# Design review: a minibinder for a Mycoplasma suis specificity subunit

The target is the type I restriction-modification system specificity subunit of Mycoplasma suis, or possibly one domain of it.

Target sequence: MKVTLFGGELPEGWKRVKIGEISKILKGTKPANHANLLGGGGKYPFFTSSFTTKRSYTFSYDSFSLLVSEGGSTFHAKIYKGKFEASNHTYVIDLEEKENTYLVLEFLNNIHLPKLNWFTCATTFLKNLSPQKLKEIEILIPDQKILEKFNNFWKNIHSKIEKLELKMQKYEEIKKKLLNSLFSQEIQVY

Starting binder: DLFDEEDEKILERFLKLKKKFEKKMKKVKKKRKKKKDDDDDEEEFDEEEYEIAEKFFIKLARLFA

Modelled complex:
Amino acid sequence: MKVTLFGGELPEGWKRVKIGEISKILKGTKPANHANLLGGGGKYPFFTSSFTTKRSYTFSYDSFSLLVSEGGSTFHAKIYKGKFEASNHTYVIDLEEKENTYLVLEFLNNIHLPKLNWFTCATTFLKNLSPQKLKEIEILIPDQKILEKFNNFWKNIHSKIEKLELKMQKYEEIKKKLLNSLFSQEIQVY
Amino acid sequence: DLFDEEDEKILERFLKLKKKFEKKMKKVKKKRKKKKDDDDDEEEFDEEEYEIAEKFFIKLARLFA
Repeated sequence: MKVTLFGGELPEGWKRVKIGEISKILKGTKPANHANLLGGGGKYPFFTSSFTTKRSYTFSYDSFSLLVSEGGSTFHAKIYKGKFEASNHTYVIDLEEKENTYLVLEFLNNIHLPKLNWFTCATTFLKNLSPQKLKEIEILIPDQKILEKFNNFWKNIHSKIEKLELKMQKYEEIKKKLLNSLFSQEIQVY
Repeated sequence: DLFDEEDEKILERFLKLKKKFEKKMKKVKKKRKKKKDDDDDEEEFDEEEYEIAEKFFIKLARLFA
């Protein structure tokens, strides 16, 4: 027998659950090229299998959800609260108890999805994350005291990361406009 | 100055735990790959990998105890 807690024994107040037991799992309905409608843009995020979040003029969801790519170049999970759109290669996961949302996000991004990305890269097999495999992913739910502190920390961290990503997007847009202006000016002069 | 000092300390502990976890998982994955036959489902965790993953998560969660 191994010396760790992992022989099926958990600390008091902890439980082991499958994602399918604690969530409603849907897939988006829009093709990825939906991002190109009306020349692109829109105020709502559009989650696809691409790591970069796209834009949409319409939304199909208004929820606090996990967005998990079915496949593509990398398996990844994101979190969003609000109005958004999702592609037909994106899982939209709504937890029964929203307080578990950051916990599941960190389980996916640090443990389960890296395993799939490593396998895909190492074997050159391209695989999709099936609904059955997603539902059967196990997580640990710690006691309420730990969960509350866990949530406060990760909510704060993700909020700061989101603010930085928005700033970076602004700078990239400015850089792109400046380069395009210089490139167009250079072409016109010739 | 991305995060305050308290958050940075927790992040440093998290990253150290994650690095140890990743090293252990790499070793186990290499063993499985060398022993692989056609029926081995490497995309799923075996018993040893589950144990490593659960230990990592318990330690991660206990940073907040």

All structures and binding effects here come from computation, not measurement.

## Asp7→Glu + Leu11→Tyr + Lys55→Tyr

These binder substitutions likely make it neither tighter nor looser than the parent, the best design so far. Tyr11 extends beyond the target's Phe153 to Trp154 and Ile157, and Tyr55 reaches target Leu5. Glu7, however, loses the salt bridge to target Lys160, so gains and losses may cancel. The parent stays.

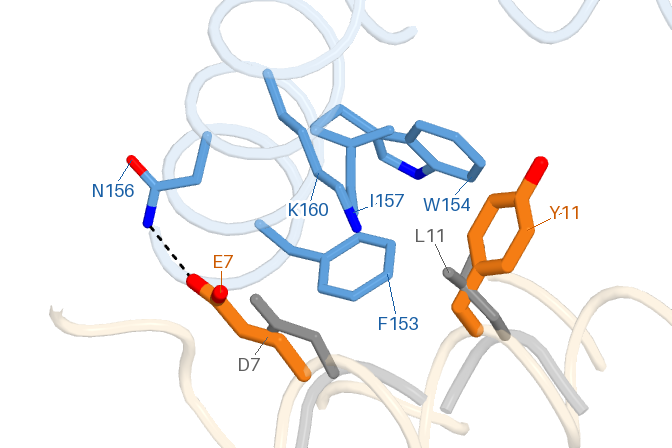
Asp7→Glu and Leu11→Tyr, with old side chains gray, new ones orange, and target residues including Phe153, Trp154 and Lys160 blue. Only one of the repeated predictions is pictured each time, with dashes for its possible hydrogen bonds; the text goes by what most predictions agree on, which may be fewer bonds.

## Glu43→Arg + Ala61→Glu

In silico, this pair looks like a large downgrade and is dropped. No reliable pose emerges, so the cause can only be inferred. Arg43 reverses a charge that pairs with the target's Lys127 and Lys133, while Glu61 puts a carboxylate where alanine rests on target Trp14, a potentially costly burial.

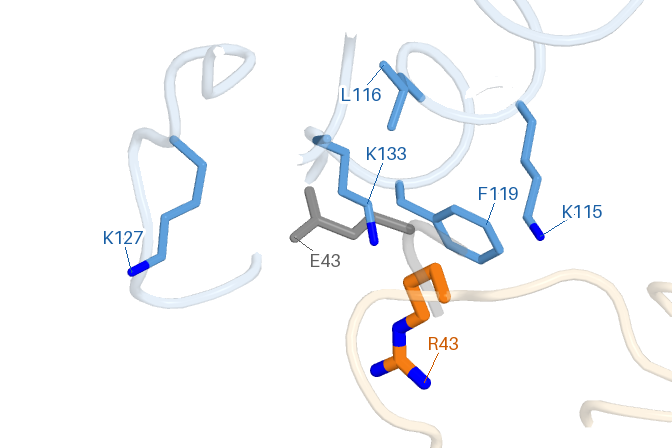
Glu43→Arg with target Phe119, Lys127 and Lys133.

## Glu42→Phe + Phe45→Asn + Lys55→Glu

Introducing this set is predicted to lower binding, and the parent stays. In the parent, Glu42 makes a backbone hydrogen bond to the target's Lys115, and Phe45 lies against target Ile111, His112 and Lys115. None of the new residues holds a steady contact, and the pose shifts. Disturbing both loop positions together may be responsible.

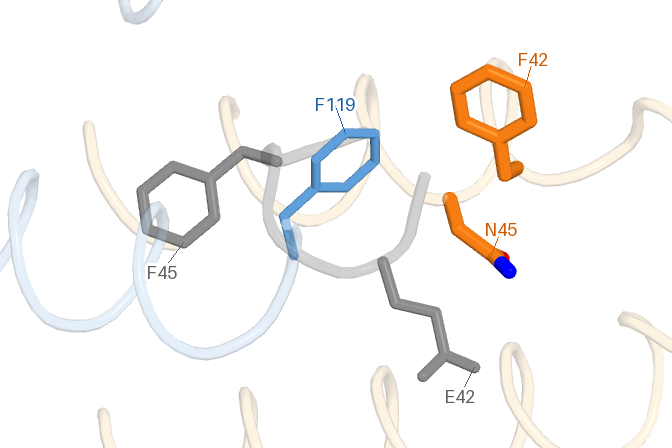
Phe45→Asn and Glu42→Phe with target Phe119, the old binder overlaid on the new pose.

## Phe3→Leu + Glu43→Lys + Ala61→Phe

These substitutions leave predicted affinity about level and are not kept. Leu3 retains contact with the target's Ile157 and Lys160. Phe61 reaches beyond target Trp14 into a hydrophobic pocket that includes Phe107, Pro142 and Phe150, while Lys43 forfeits the glutamate's salt bridges. Better packing may offset that loss.

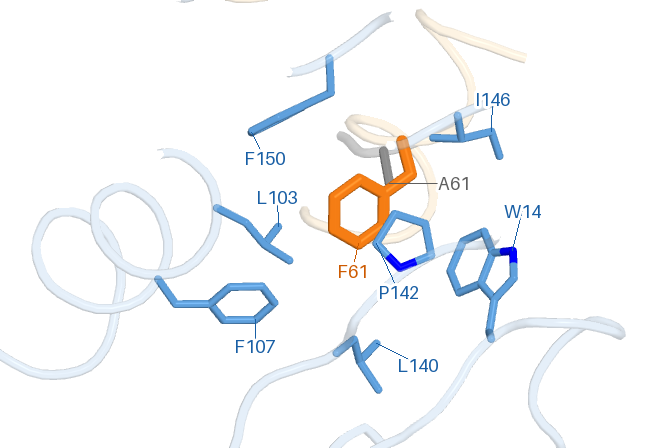
Ala61→Phe with target Trp14, Phe107, Pro142 and Phe150.

## Leu11→Tyr + Tyr50→Asn + Ile58→Met

Swapped into the parent, these changes do not appreciably alter modelled binding. Tyr11 again broadens its packing, Asn50 meets the target's Phe6, and Met58 trades target Leu140 for Pro11. Binder Glu49 meanwhile loses its salt bridge to target Lys115. The parent stays.

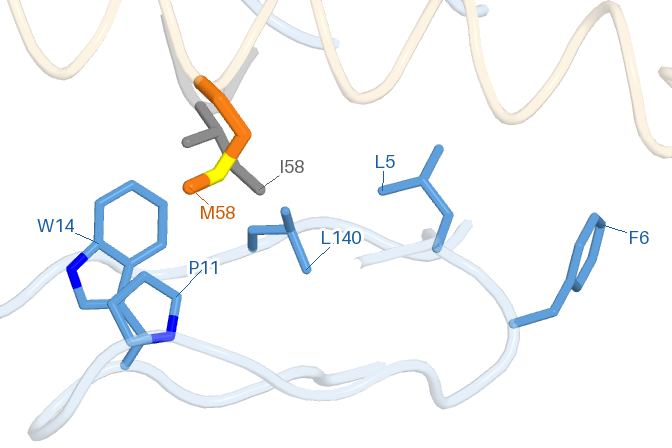
Ile58→Met with target Pro11, Trp14 and Leu140.

## Lys29→Arg + Lys55→Arg

This pair likely leaves the binder about as tight as the parent and is not kept. Arg29, in the first helix, still touches the target's Trp118 and adds packing against Lys115, but brings like charges together there. Arg55, like the lysine, finds no lasting partner.

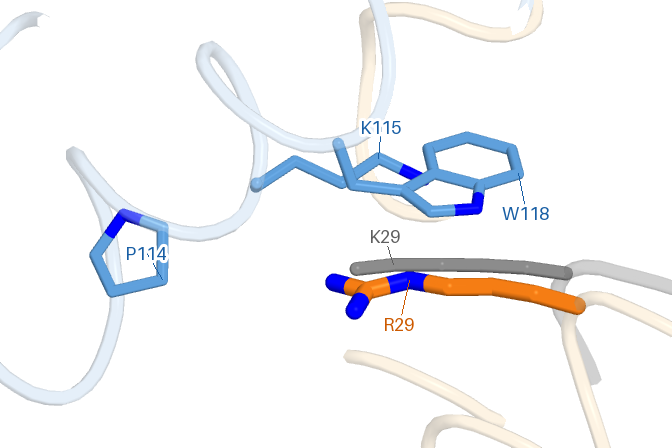
Lys29→Arg with target Lys115 and Trp118.

## Lys29→Leu + Ala61→Leu

Computationally, this pair looks like an upgrade, and it becomes the parent. Leu29 lies against the target's Trp118 and Lys115 without bringing a positive charge. Leu61, in the second helix, keeps target Trp14 and adds Pro142 and Phe150, filling space that alanine leaves open. Both plausibly bury more nonpolar surface, though neither is tested alone.

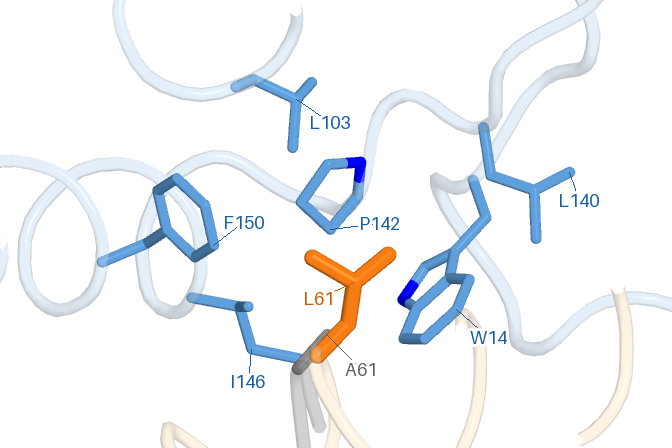
Ala61→Leu with target Trp14, Pro142 and Phe150.

## Asp46→Pro + Glu47→Arg + Phe64→Leu

Introducing these is expected to lower binding sharply, so the parent stays. The model yields no trustworthy pose. The parent's Asp46 and Glu47 hardly engage the target, whereas Phe64 rests on target Lys149, Phe150 and Phe153. Leucine may fit that surface poorly, or proline may distort the approach to the second helix; the trial cannot separate these possibilities.

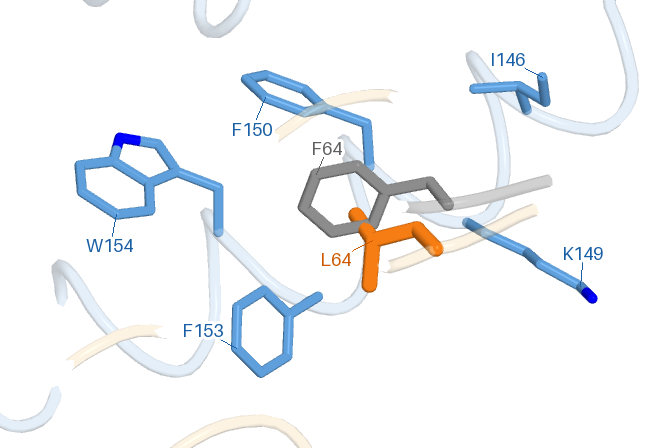
Phe64→Leu with target Lys149, Phe150 and Phe153.

## Asp4→Ser + Asp40→Lys + Phe57→Ser

These substitutions boost predicted affinity and are carried forward as the new parent. Position 4 only grazes the target's Lys160, and position 40 has no steady contact, before or after. Ser57 keeps target Phe107 and Leu140 but gives up Leu103, Ile111 and Ile139, losses that do not explain a gain. A smaller residue may let the second helix settle differently, since binder Glu47 and Tyr50 now reach target Phe6, and binder Ile58 reaches target Leu10.

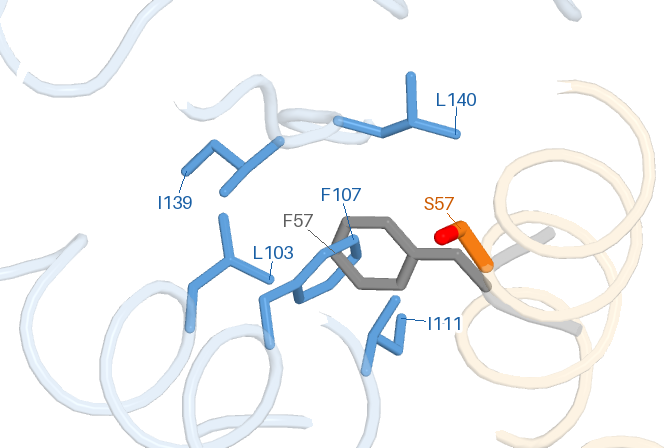
Phe57→Ser with target Leu103, Phe107, Ile111 and Leu140.

## Arg32→Gly + Glu47→Arg

Swapped into the parent, this pair makes little difference to computed binding and is not kept. Gly32 removes a positive charge near the target's Lys115, though glycine can also weaken a helix. Arg47 touches target Phe6 as glutamate does. Its tolerance here points toward Pro46 or Leu64 in the earlier collapse, although the parent has since changed.

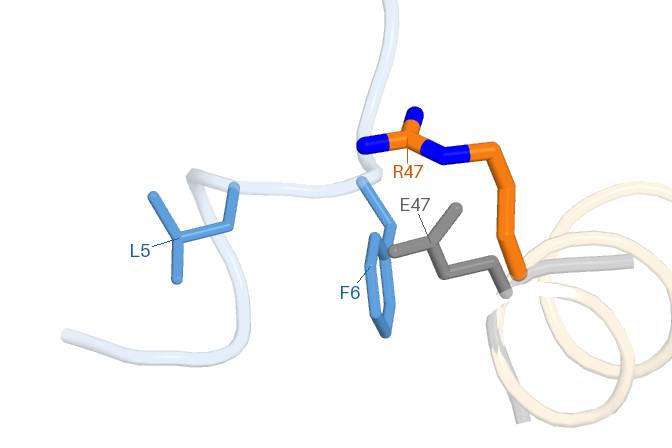
Glu47→Arg with target Leu5 and Phe6.

## Glu44→Gln + Phe64→Met

These substitutions likely make the binder neither tighter nor looser, and the parent stays. Gln44 keeps the backbone hydrogen bond to the target's Lys115 but loses the salt bridge to Lys133. Flexible Met64 covers the same target residues as phenylalanine, suggesting that a ring is not essential there.

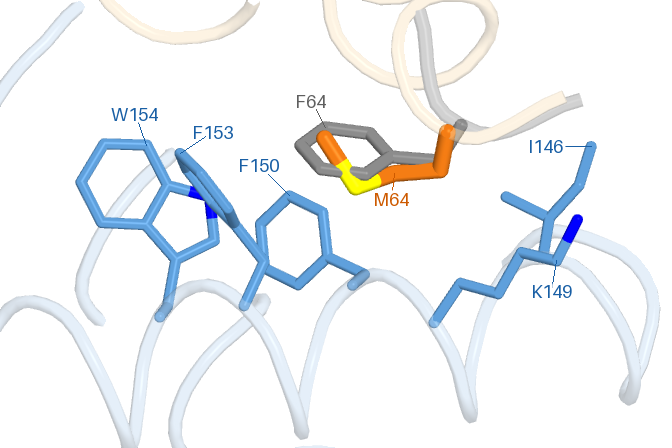
Phe64→Met with target Lys149, Phe150 and Phe153.

## Lys26→Gln + Glu42→Asp + Phe45→Trp

In silico, this set looks like a wash and is not adopted. Gln26 preserves contact with the target's Trp118, and Asp42 with Phe119. The bulkier Trp45 retains target His112 and Lys115 but loses Ile111, so its size brings no evident benefit.

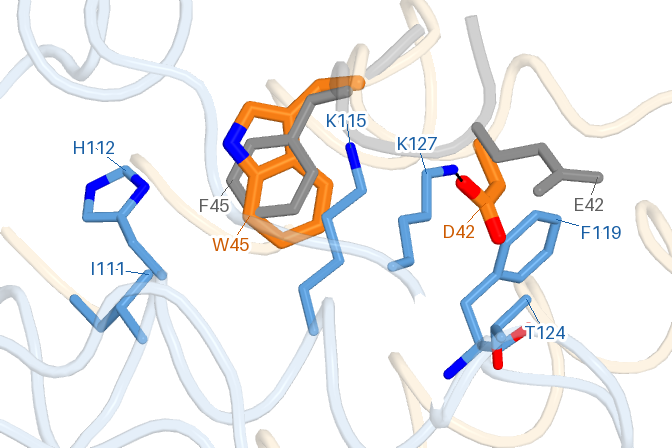
Phe45→Trp and Glu42→Asp with target Ile111, His112, Lys115 and Phe119.

## Asp7→Leu + Ser57→Tyr

Introducing this pair is predicted to lower binding, and it is dropped. Leu7 still touches the target's Phe153 but cannot supply aspartate's hydrogen bond to Asn156. Tyr57 regains target Ile111, yet binder Glu47 and Ile58 lose their holds on target Phe6 and Leu10. This fits the idea that a ring at 57 hinders helix seating, though the lost hydrogen bond could also matter.

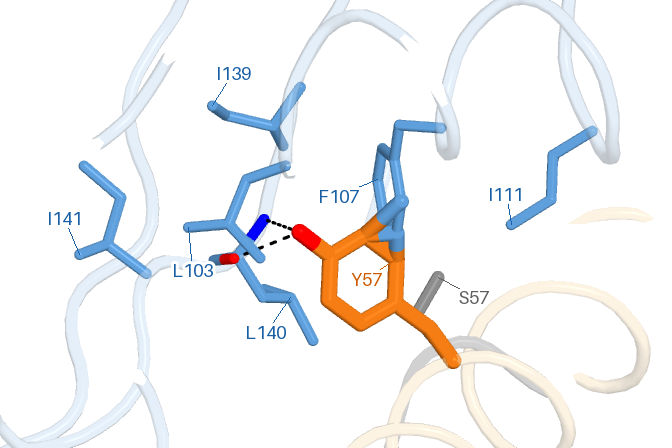
Ser57→Tyr with target Phe107, Ile111 and Leu140.

## Phe14→Met + Glu43→Met

The two methionines spare predicted affinity without improving it, so the parent stays. Met14 keeps the target's Trp154 and trades Asn110 for Phe153. Met43 loses a backbone hydrogen bond to target Lys115 but extends beyond Leu116 to Leu129, Lys133 and Ile137. On this parent, position 43 apparently needs no negative charge.

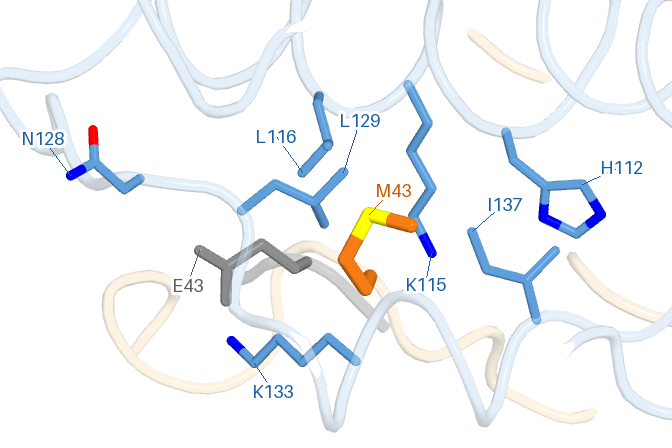
Glu43→Met with target Leu116, Leu129, Lys133 and Ile137.

## Met25→Ala + Lys33→Phe + Phe45→Leu

Swapped into the parent, these changes leave modelled binding about the same and are not kept. Ala25 still touches the target's Trp118. Phe33 exchanges a hydrogen bond to the backbone of target Ala122 for wider packing that takes in Phe119 and Thr123. Leu45 loses phenylalanine's contacts, so that packing is either dispensable or compensated here.

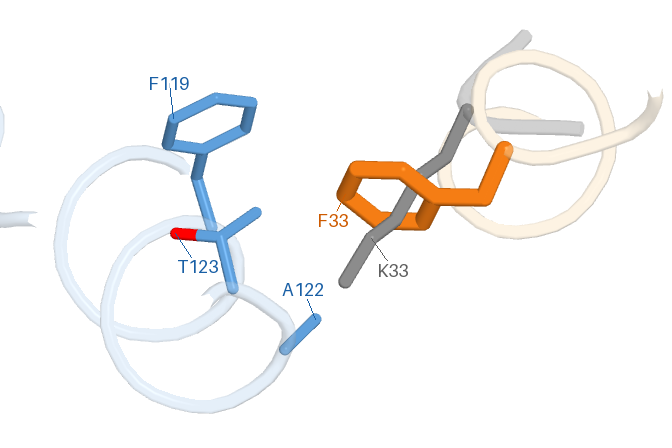
Lys33→Phe with target Phe119, Ala122 and Thr123.

## The best design and what the target wants

The best design carries Asp4→Ser + Lys29→Leu + Asp40→Lys + Phe57→Ser + Ala61→Leu. It is predicted to bind far better than the start, with a confidently modelled interface.

Final binder: DLFSEEDEKILERFLKLKKKFEKKMKKVLKKRKKKKDDDKDEEEFDEEEYEIAEKFSIKLLRLFA

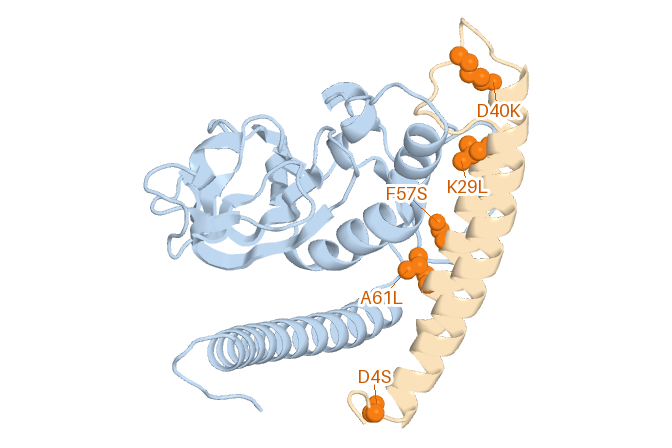
The whole final complex, with the target pale blue, the binder pale orange and side chains that differ from the start as orange spheres.

The predictions favor nonpolar coverage from both helices, although every trial combines substitutions and individual preferences remain inferences. In the first helix, binder Ile10, Leu11 and Phe14 cover the target's Phe153 and Trp154, while binder Met25 and Leu29 meet target Trp118. A hydrogen-bonding residue at binder position 7, aspartate or glutamate, suits target Asn156.

In the second helix, the models favor leucine at 61, in the pocket around the target's Trp14, Pro142 and Phe150, together with small serine at 57. Phenylalanine or methionine at 64 covers target Phe150 and Phe153.

Binder Asp41, Glu44, Glu49 and Glu54 complement the target's Lys133, Lys115 and Arg16, though the salt bridges from 44 and 49 can be lost without a net predicted penalty.

The combinations to avoid are Arg43 with Glu61, Pro46 with Arg47 and Leu64, Phe42 with Asn45 and Glu55, and Leu7 with Tyr57. Added contacts alone often bring no predicted gain, so a larger side chain is best judged by how the rest of the binder sits around it.